Side-chain swaps in a minibinder against a Lactococcus transcriptional regulator

The target is a helix-turn-helix transcriptional regulator from Lactococcus, or possibly one domain of it. Its binding site is a mixed hydrophobic and polar surface made of several helices, the loops between them and a short strand.

Target sequence: MAKNRIKELRESSNPKITLKELSEKLKEKGLSFTDSQLSKFENGTSTPRNNDIWKALADIFDVNPMYLLGYTEIKMGKIEANSIFSLLEDNIEFVENGGTIRFADGEQVNKESEVFKKWKSLKEEGNYYDKLEKVSNRIINSNIKAEEKLLKVFRDIDFEKQTKLLDYALDLKKAQIYDELYKKEDE

Starting minibinder, 93 residues: MREEFMRYLESFRDRYARIEDPRRFAKALVSVLFRFVMERGPNGPSLEEVMELGQDLEPIVRARFADDPERAQEGVEALYVYMHALLKIQFGL

At the start, binder helix 2 lies along the target from Ser86 to Phe94, helix 3 sits by target Tyr71, and helix 4 runs from target Ile74 past Met66 and Ile84 to Ala104. All structures and outcomes here are predictions from a structural model, plausible but never measured. Each round makes one swap in the best design so far and is compared with that design.

Round 1 is Leu86→Gly in helix 4, and with it the predicted affinity falls sharply. The leucine only grazes target Leu87, yet the glycine variant cannot be placed reliably on the target. Glycine probably weakens the helix and removes packing within the binder. Leu86 stays.

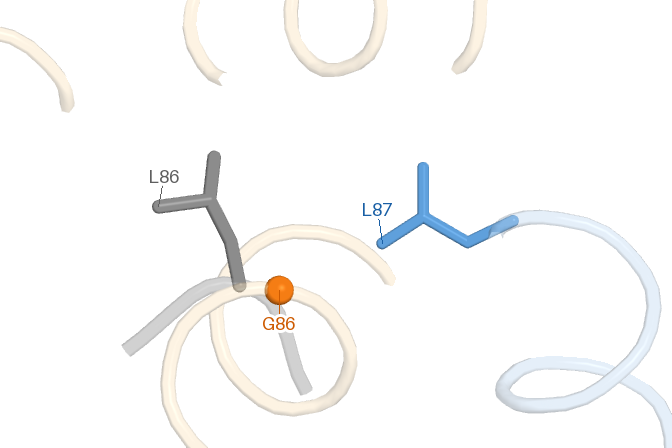
Leu86→Gly beside target Leu87, with the old side chain in gray, the new residue in orange and the target in blue. The close-ups each come from a single predicted structure, whose polar contacts are dashed; the text counts only contacts that most of the models share.

Round 2 tries Tyr80→Lys, also in helix 4. On this prediction, the swap would make binding weaker. The tyrosine rests against target Met66, Thr72 and Ile74, while lysine gives no dependable binding position. A flexible, charged side chain seems a poor substitute for a ring on this largely nonpolar patch, and the swap is dropped.

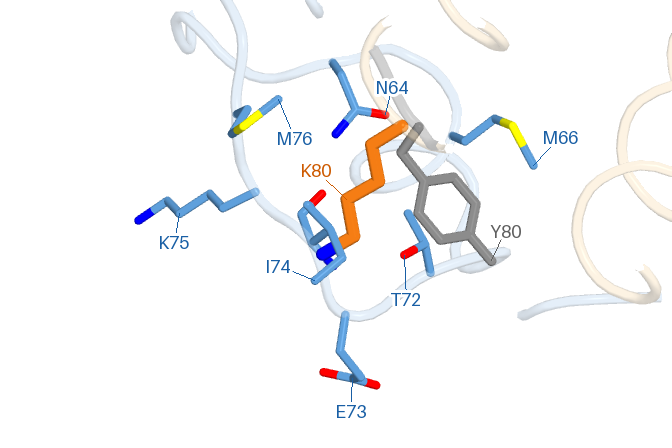
Tyr80→Lys laid onto the earlier pose, near target Met66, Thr72 and Ile74.

For the Phe91→Ile variant of round 3, the computed affinity declines steeply. Phe91, at the end of helix 4, makes only glancing contact with target Asn51 and Ala104, and with isoleucine the arrangement of the complex is uncertain. Such light contacts do not explain so large a loss. Phe91 is retained.

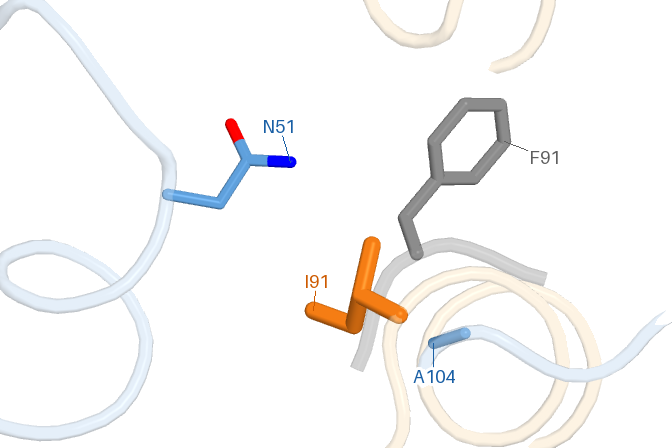
Phe91→Ile laid onto the earlier pose, with target Asn51 and Ala104.

Round 4 assesses Lys88→His in helix 4, and the binder is predicted to outperform the best design so far. The lysine leans on target Ile79 but holds its positive charge near target Lys55. Histidine, mostly neutral, touches both Ile79 and Ile84, so relief of repulsion and added packing probably both help. Binder Ala85 also gains contact with target Ile79, although binder Arg35 loses its salt bridge to target Glu93 and binder Val81 leaves target Met76. His88 is carried forward.

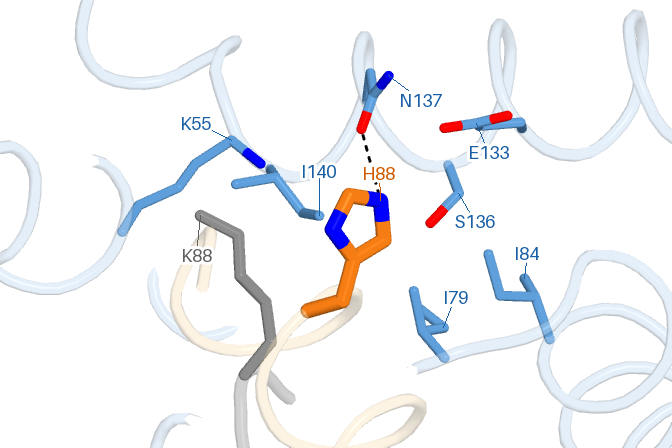
Lys88→His among target Lys55, Ile79 and Ile84.

With Phe91→Trp in round 5, the modelled affinity drops a long way. In the current design, the backbone of Phe91 hydrogen-bonds to target Asn51. Tryptophan loses that bond and merely brushes target Ala104. Since a smaller branched side chain and a larger ring both fare badly, the position may need the particular shape of phenylalanine, which stays.

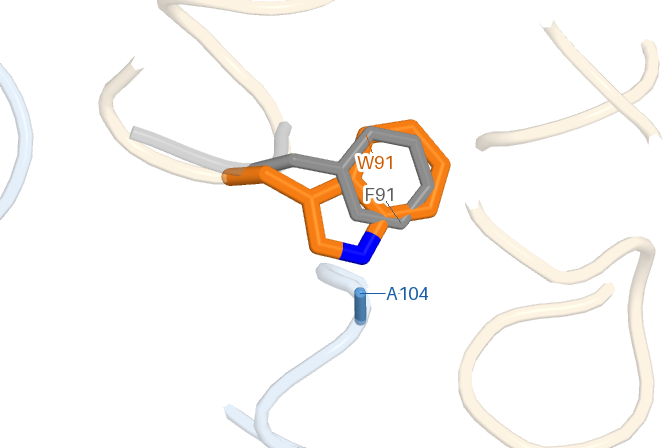
Phe91→Trp near target Ala104, with the earlier binder laid onto the new pose.

Round 6 makes Met51→Gln in helix 3, which is predicted to leave binding much weaker. The methionine nestles against target Met66, Leu69 and Tyr71, whereas the glutamine variant finds no convincing fit. The two side chains are similar in length, so the likely problem is a polar amide in a hydrophobic cluster. Met51 is kept.

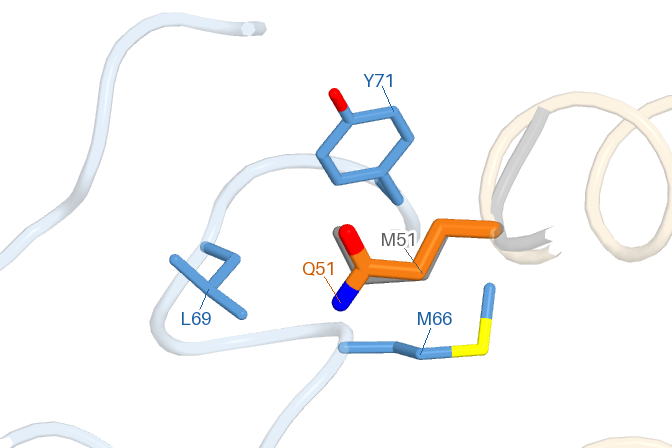
Met51→Gln laid onto the earlier pose, facing target Met66, Leu69 and Tyr71.

For Tyr80→Asn in round 7, the expected affinity declines severely. Tyr80 covers target Met66, Thr72 and Ile74, and its backbone now hydrogen-bonds to target Asn64. With asparagine, no trustworthy complex emerges. Like lysine, it lacks the broad aromatic face that this patch appears to favor, and tyrosine remains.

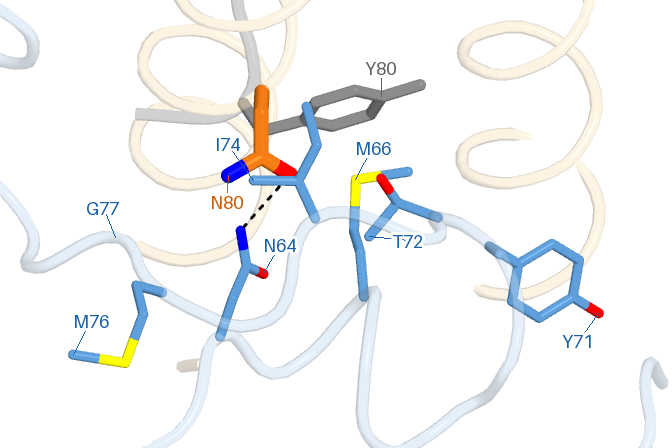
Tyr80→Asn with target Asn64, Met66, Thr72 and Ile74.

Round 8 assesses Leu87→Phe in helix 4, and the modelled binder falls far short of the best design so far. Both side chains contact target Met66, but in the variant the binder's terminal Leu93 loses its contact with target Asn51. The bulkier ring may disturb the end of the helix, though this one change hardly accounts for the size of the loss. The swap is discarded.

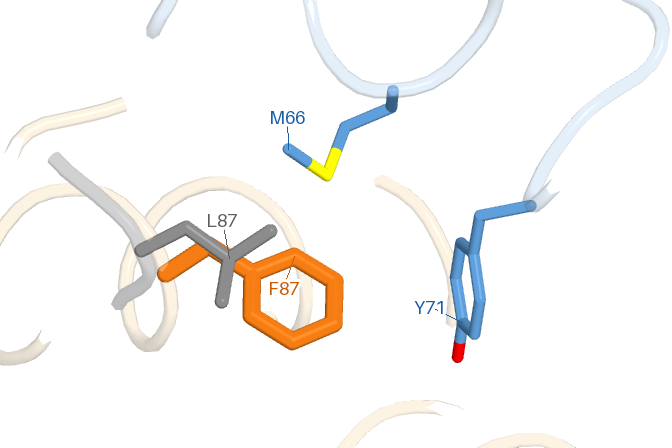
Leu87→Phe beside target Met66 and Tyr71.

Round 9 tries Ala85→Phe in helix 4, which on this prediction would weaken binding. The alanine tucks against target Ile79, Ser83 and Ile84. Phenylalanine holds no consistent contact, and the binder shifts, parting its Phe34, Met38 and His88 from target Leu88, Ile101 and Ile84, respectively. There appears to be no room for a ring here, so Ala85 stays.

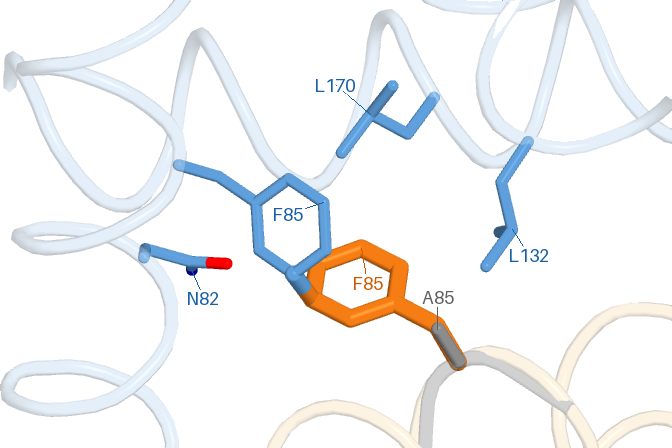
Ala85→Phe with target Asn82, Phe85, Leu132 and Leu170, the earlier binder laid onto the new pose.

With Gln55→Glu in round 10, the computed affinity plunges. Gln55, in helix 3, lies against target Tyr71 and hydrogen-bonds to its backbone, while the glutamate variant has no well-defined placement. Glutamate has nearly the same shape but is charged and cannot donate a hydrogen bond, either of which could explain the result. Gln55 is retained.

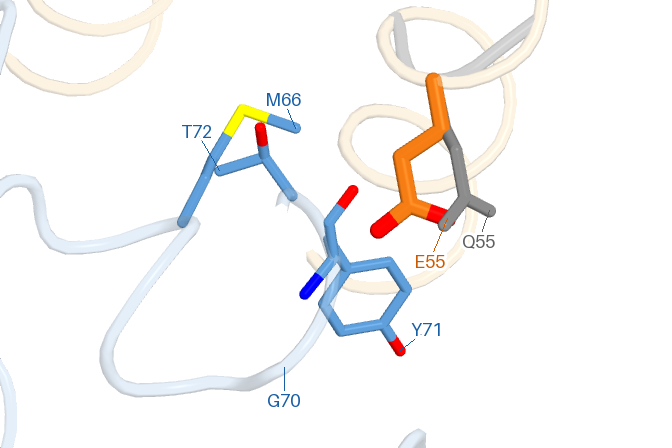
Gln55→Glu laid onto the earlier pose, by target Gly70, Tyr71 and Thr72.

For the Tyr82→Phe variant of round 11, the predicted affinity declines heavily. Tyr82, in helix 4, contacts target Ser83 and Leu87, and with phenylalanine the binding position is unresolved. Only a hydroxyl is removed, and it has no evident hydrogen bond to the target, so the contacts leave this result unexplained. Tyr82 stays.

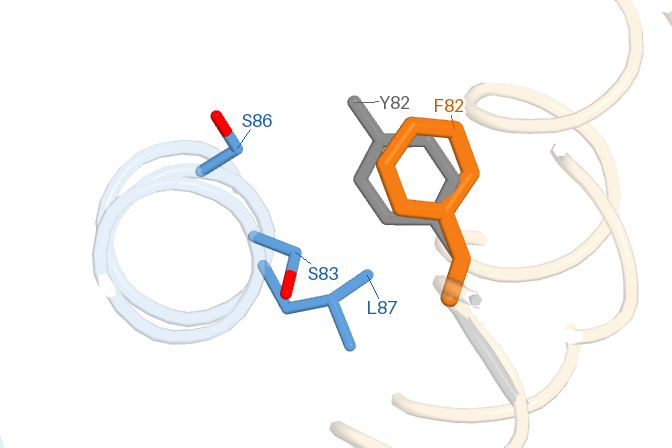
Tyr82→Phe laid onto the earlier pose, with target Ser83, Ser86 and Leu87.

Round 12 assesses Leu87→Gln, and the binder is predicted to underperform the best design so far by a wide margin. The leucine meets target Met66, but the glutamine variant cannot be positioned with confidence. Together with the phenylalanine result, this suggests a need for a side chain that is both nonpolar and moderate in size. Leucine is kept.

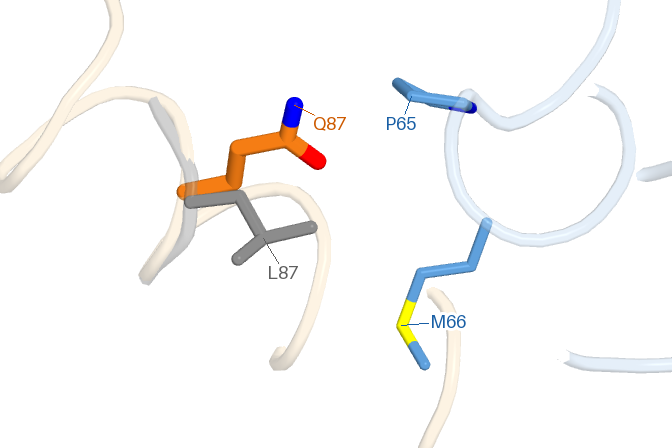
Leu87→Gln laid onto the earlier pose, near target Pro65 and Met66.

Round 13 makes Met83→Phe in helix 4, which is expected to make binding weaker. Either residue touches target Met66. Elsewhere, binder Ser31 moves its hydrogen bond from target Asp90 to Asn91, binder Arg35 regains its salt bridge to target Glu93, and binder Ala85 loses target Ile79. The rigid ring may seat the binder less well than flexible methionine does. The swap is dropped.

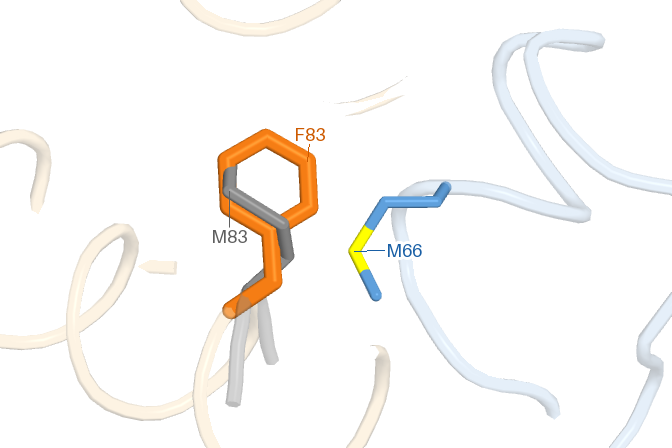
Met83→Phe next to target Met66.

With Met38→Gln in round 14, the predicted affinity rises. This helix 2 methionine rests on Ile101 in the target's strand. Glutamine keeps that contact and adds a hydrogen bond to the backbone of target Arg102, and the salt bridge from binder Arg35 to target Glu93 returns. The strand's backbone seems to offer the amide a polar partner that the hydrophobic cluster around binder position 51 does not. Gln38 is carried forward.

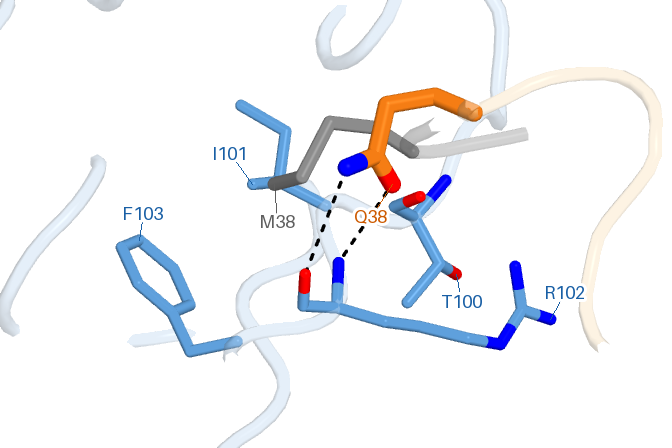
Met38→Gln alongside target Thr100, Ile101, Arg102 and Phe103.

For Glu77→Trp in round 15, the modelled affinity declines sharply. The glutamate, early in helix 4, lies against target Ile74, while tryptophan contacts target Met76 instead. A large ring may suit this loop poorly, but the exchange of contacts alone does not explain the scale of the drop. Glu77 remains.

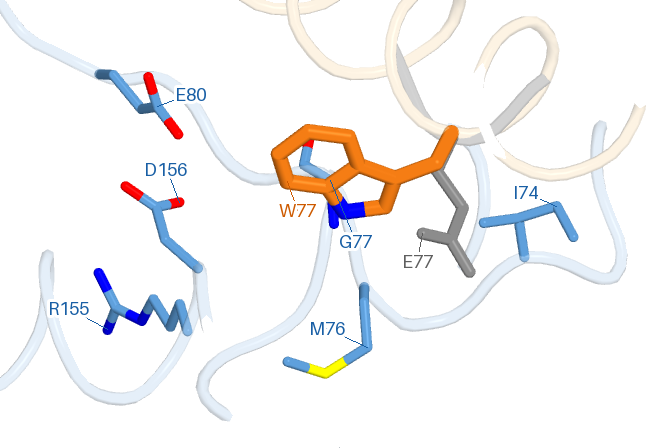
Glu77→Trp near target Ile74 and Met76.

Round 16 assesses Val81→Glu in helix 4, and the modelled binder outperforms the best design so far. Valine scarcely reaches target Ser83, whereas glutamate hydrogen-bonds to it. That bond apparently outweighs the nearby negative charge of target Glu80 and the loss of hydrogen bonds from binder Lys27 to target Ser86 and from binder His84 to the backbone of target Ile79. Glu81 is carried forward.

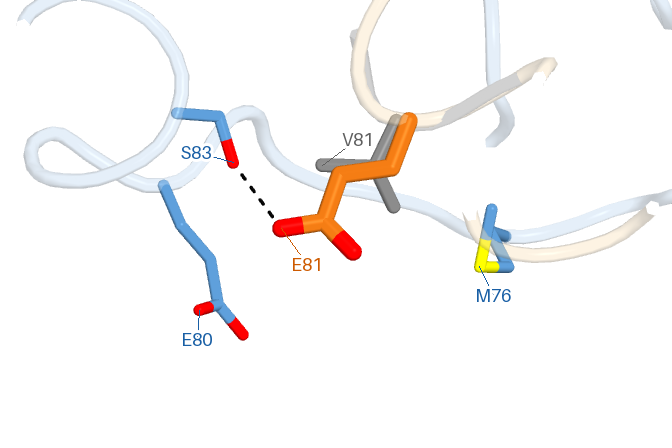
Val81→Glu with target Met76, Glu80 and Ser83.

With Gln90→Arg in round 17, the computed affinity stays about where it was. Late in helix 4, the glutamine skims target Arg102 and Ala104, and arginine adds only an equally faint contact with target Phe103. Neither seems to contribute much to the interface, and Gln90 is kept.

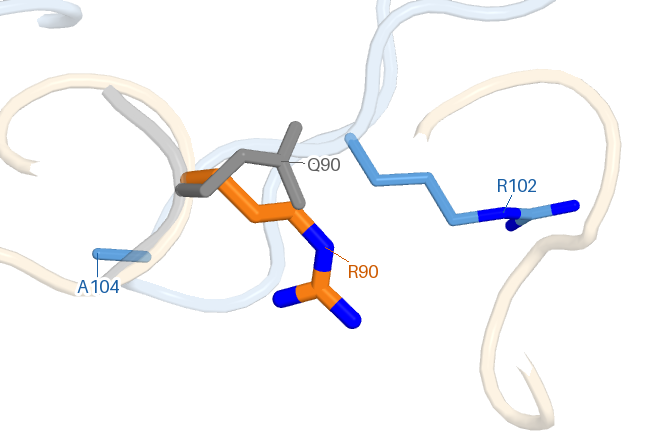
Gln90→Arg beside target Arg102 and Ala104.

The best design overall comes from round 16 and carries Lys88→His, Met38→Gln and Val81→Glu. It is predicted to bind far better than the starting design, and its interface is modelled with confidence.

Final sequence: MREEFMRYLESFRDRYARIEDPRRFAKALVSVLFRFVQERGPNGPSLEEVMELGQDLEPIVRARFADDPERAQEGVEALYEYMHALLHIQFGL

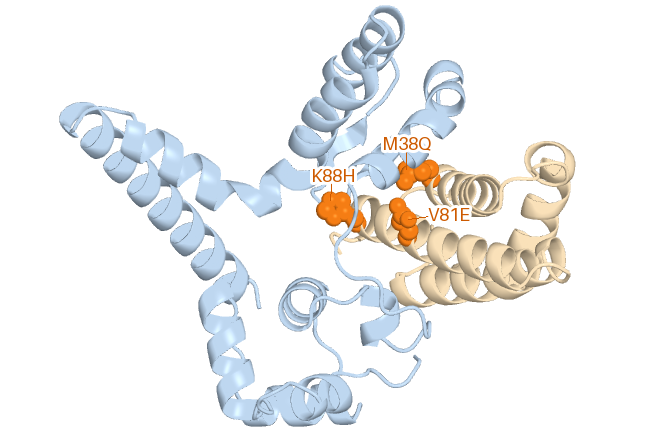
The final complex, with the target in pale blue, the binder in pale orange and the side chains of binder Gln38, Glu81 and His88 as orange spheres.

The predictions favor a binder that surrounds target Met66 with closely fitted, largely nonpolar side chains: methionine at binder positions 51 and 83, tyrosine at 80 and leucine at 87. They also favor a small residue at 85, facing target Ile79, Ser83 and Ile84, and a mostly neutral one such as histidine at 88. Binder Phe34 and Ile89 pack around target Leu88, though no swap tests them. Polar groups are favored where they have a hydrogen-bond partner, as with glutamine at 38 and 55 for the backbones of target Arg102 and Tyr71, and glutamate at 81 for target Ser83.

The predictions argue against a positive charge near target Lys55, amides at binder positions 51, 80 and 87, a charge at 55 or 80, and bulky rings at 77, 83, 85 and 87. They also favor keeping binder Tyr82, Leu86 and Phe91, which appear to matter more than their target contacts suggest.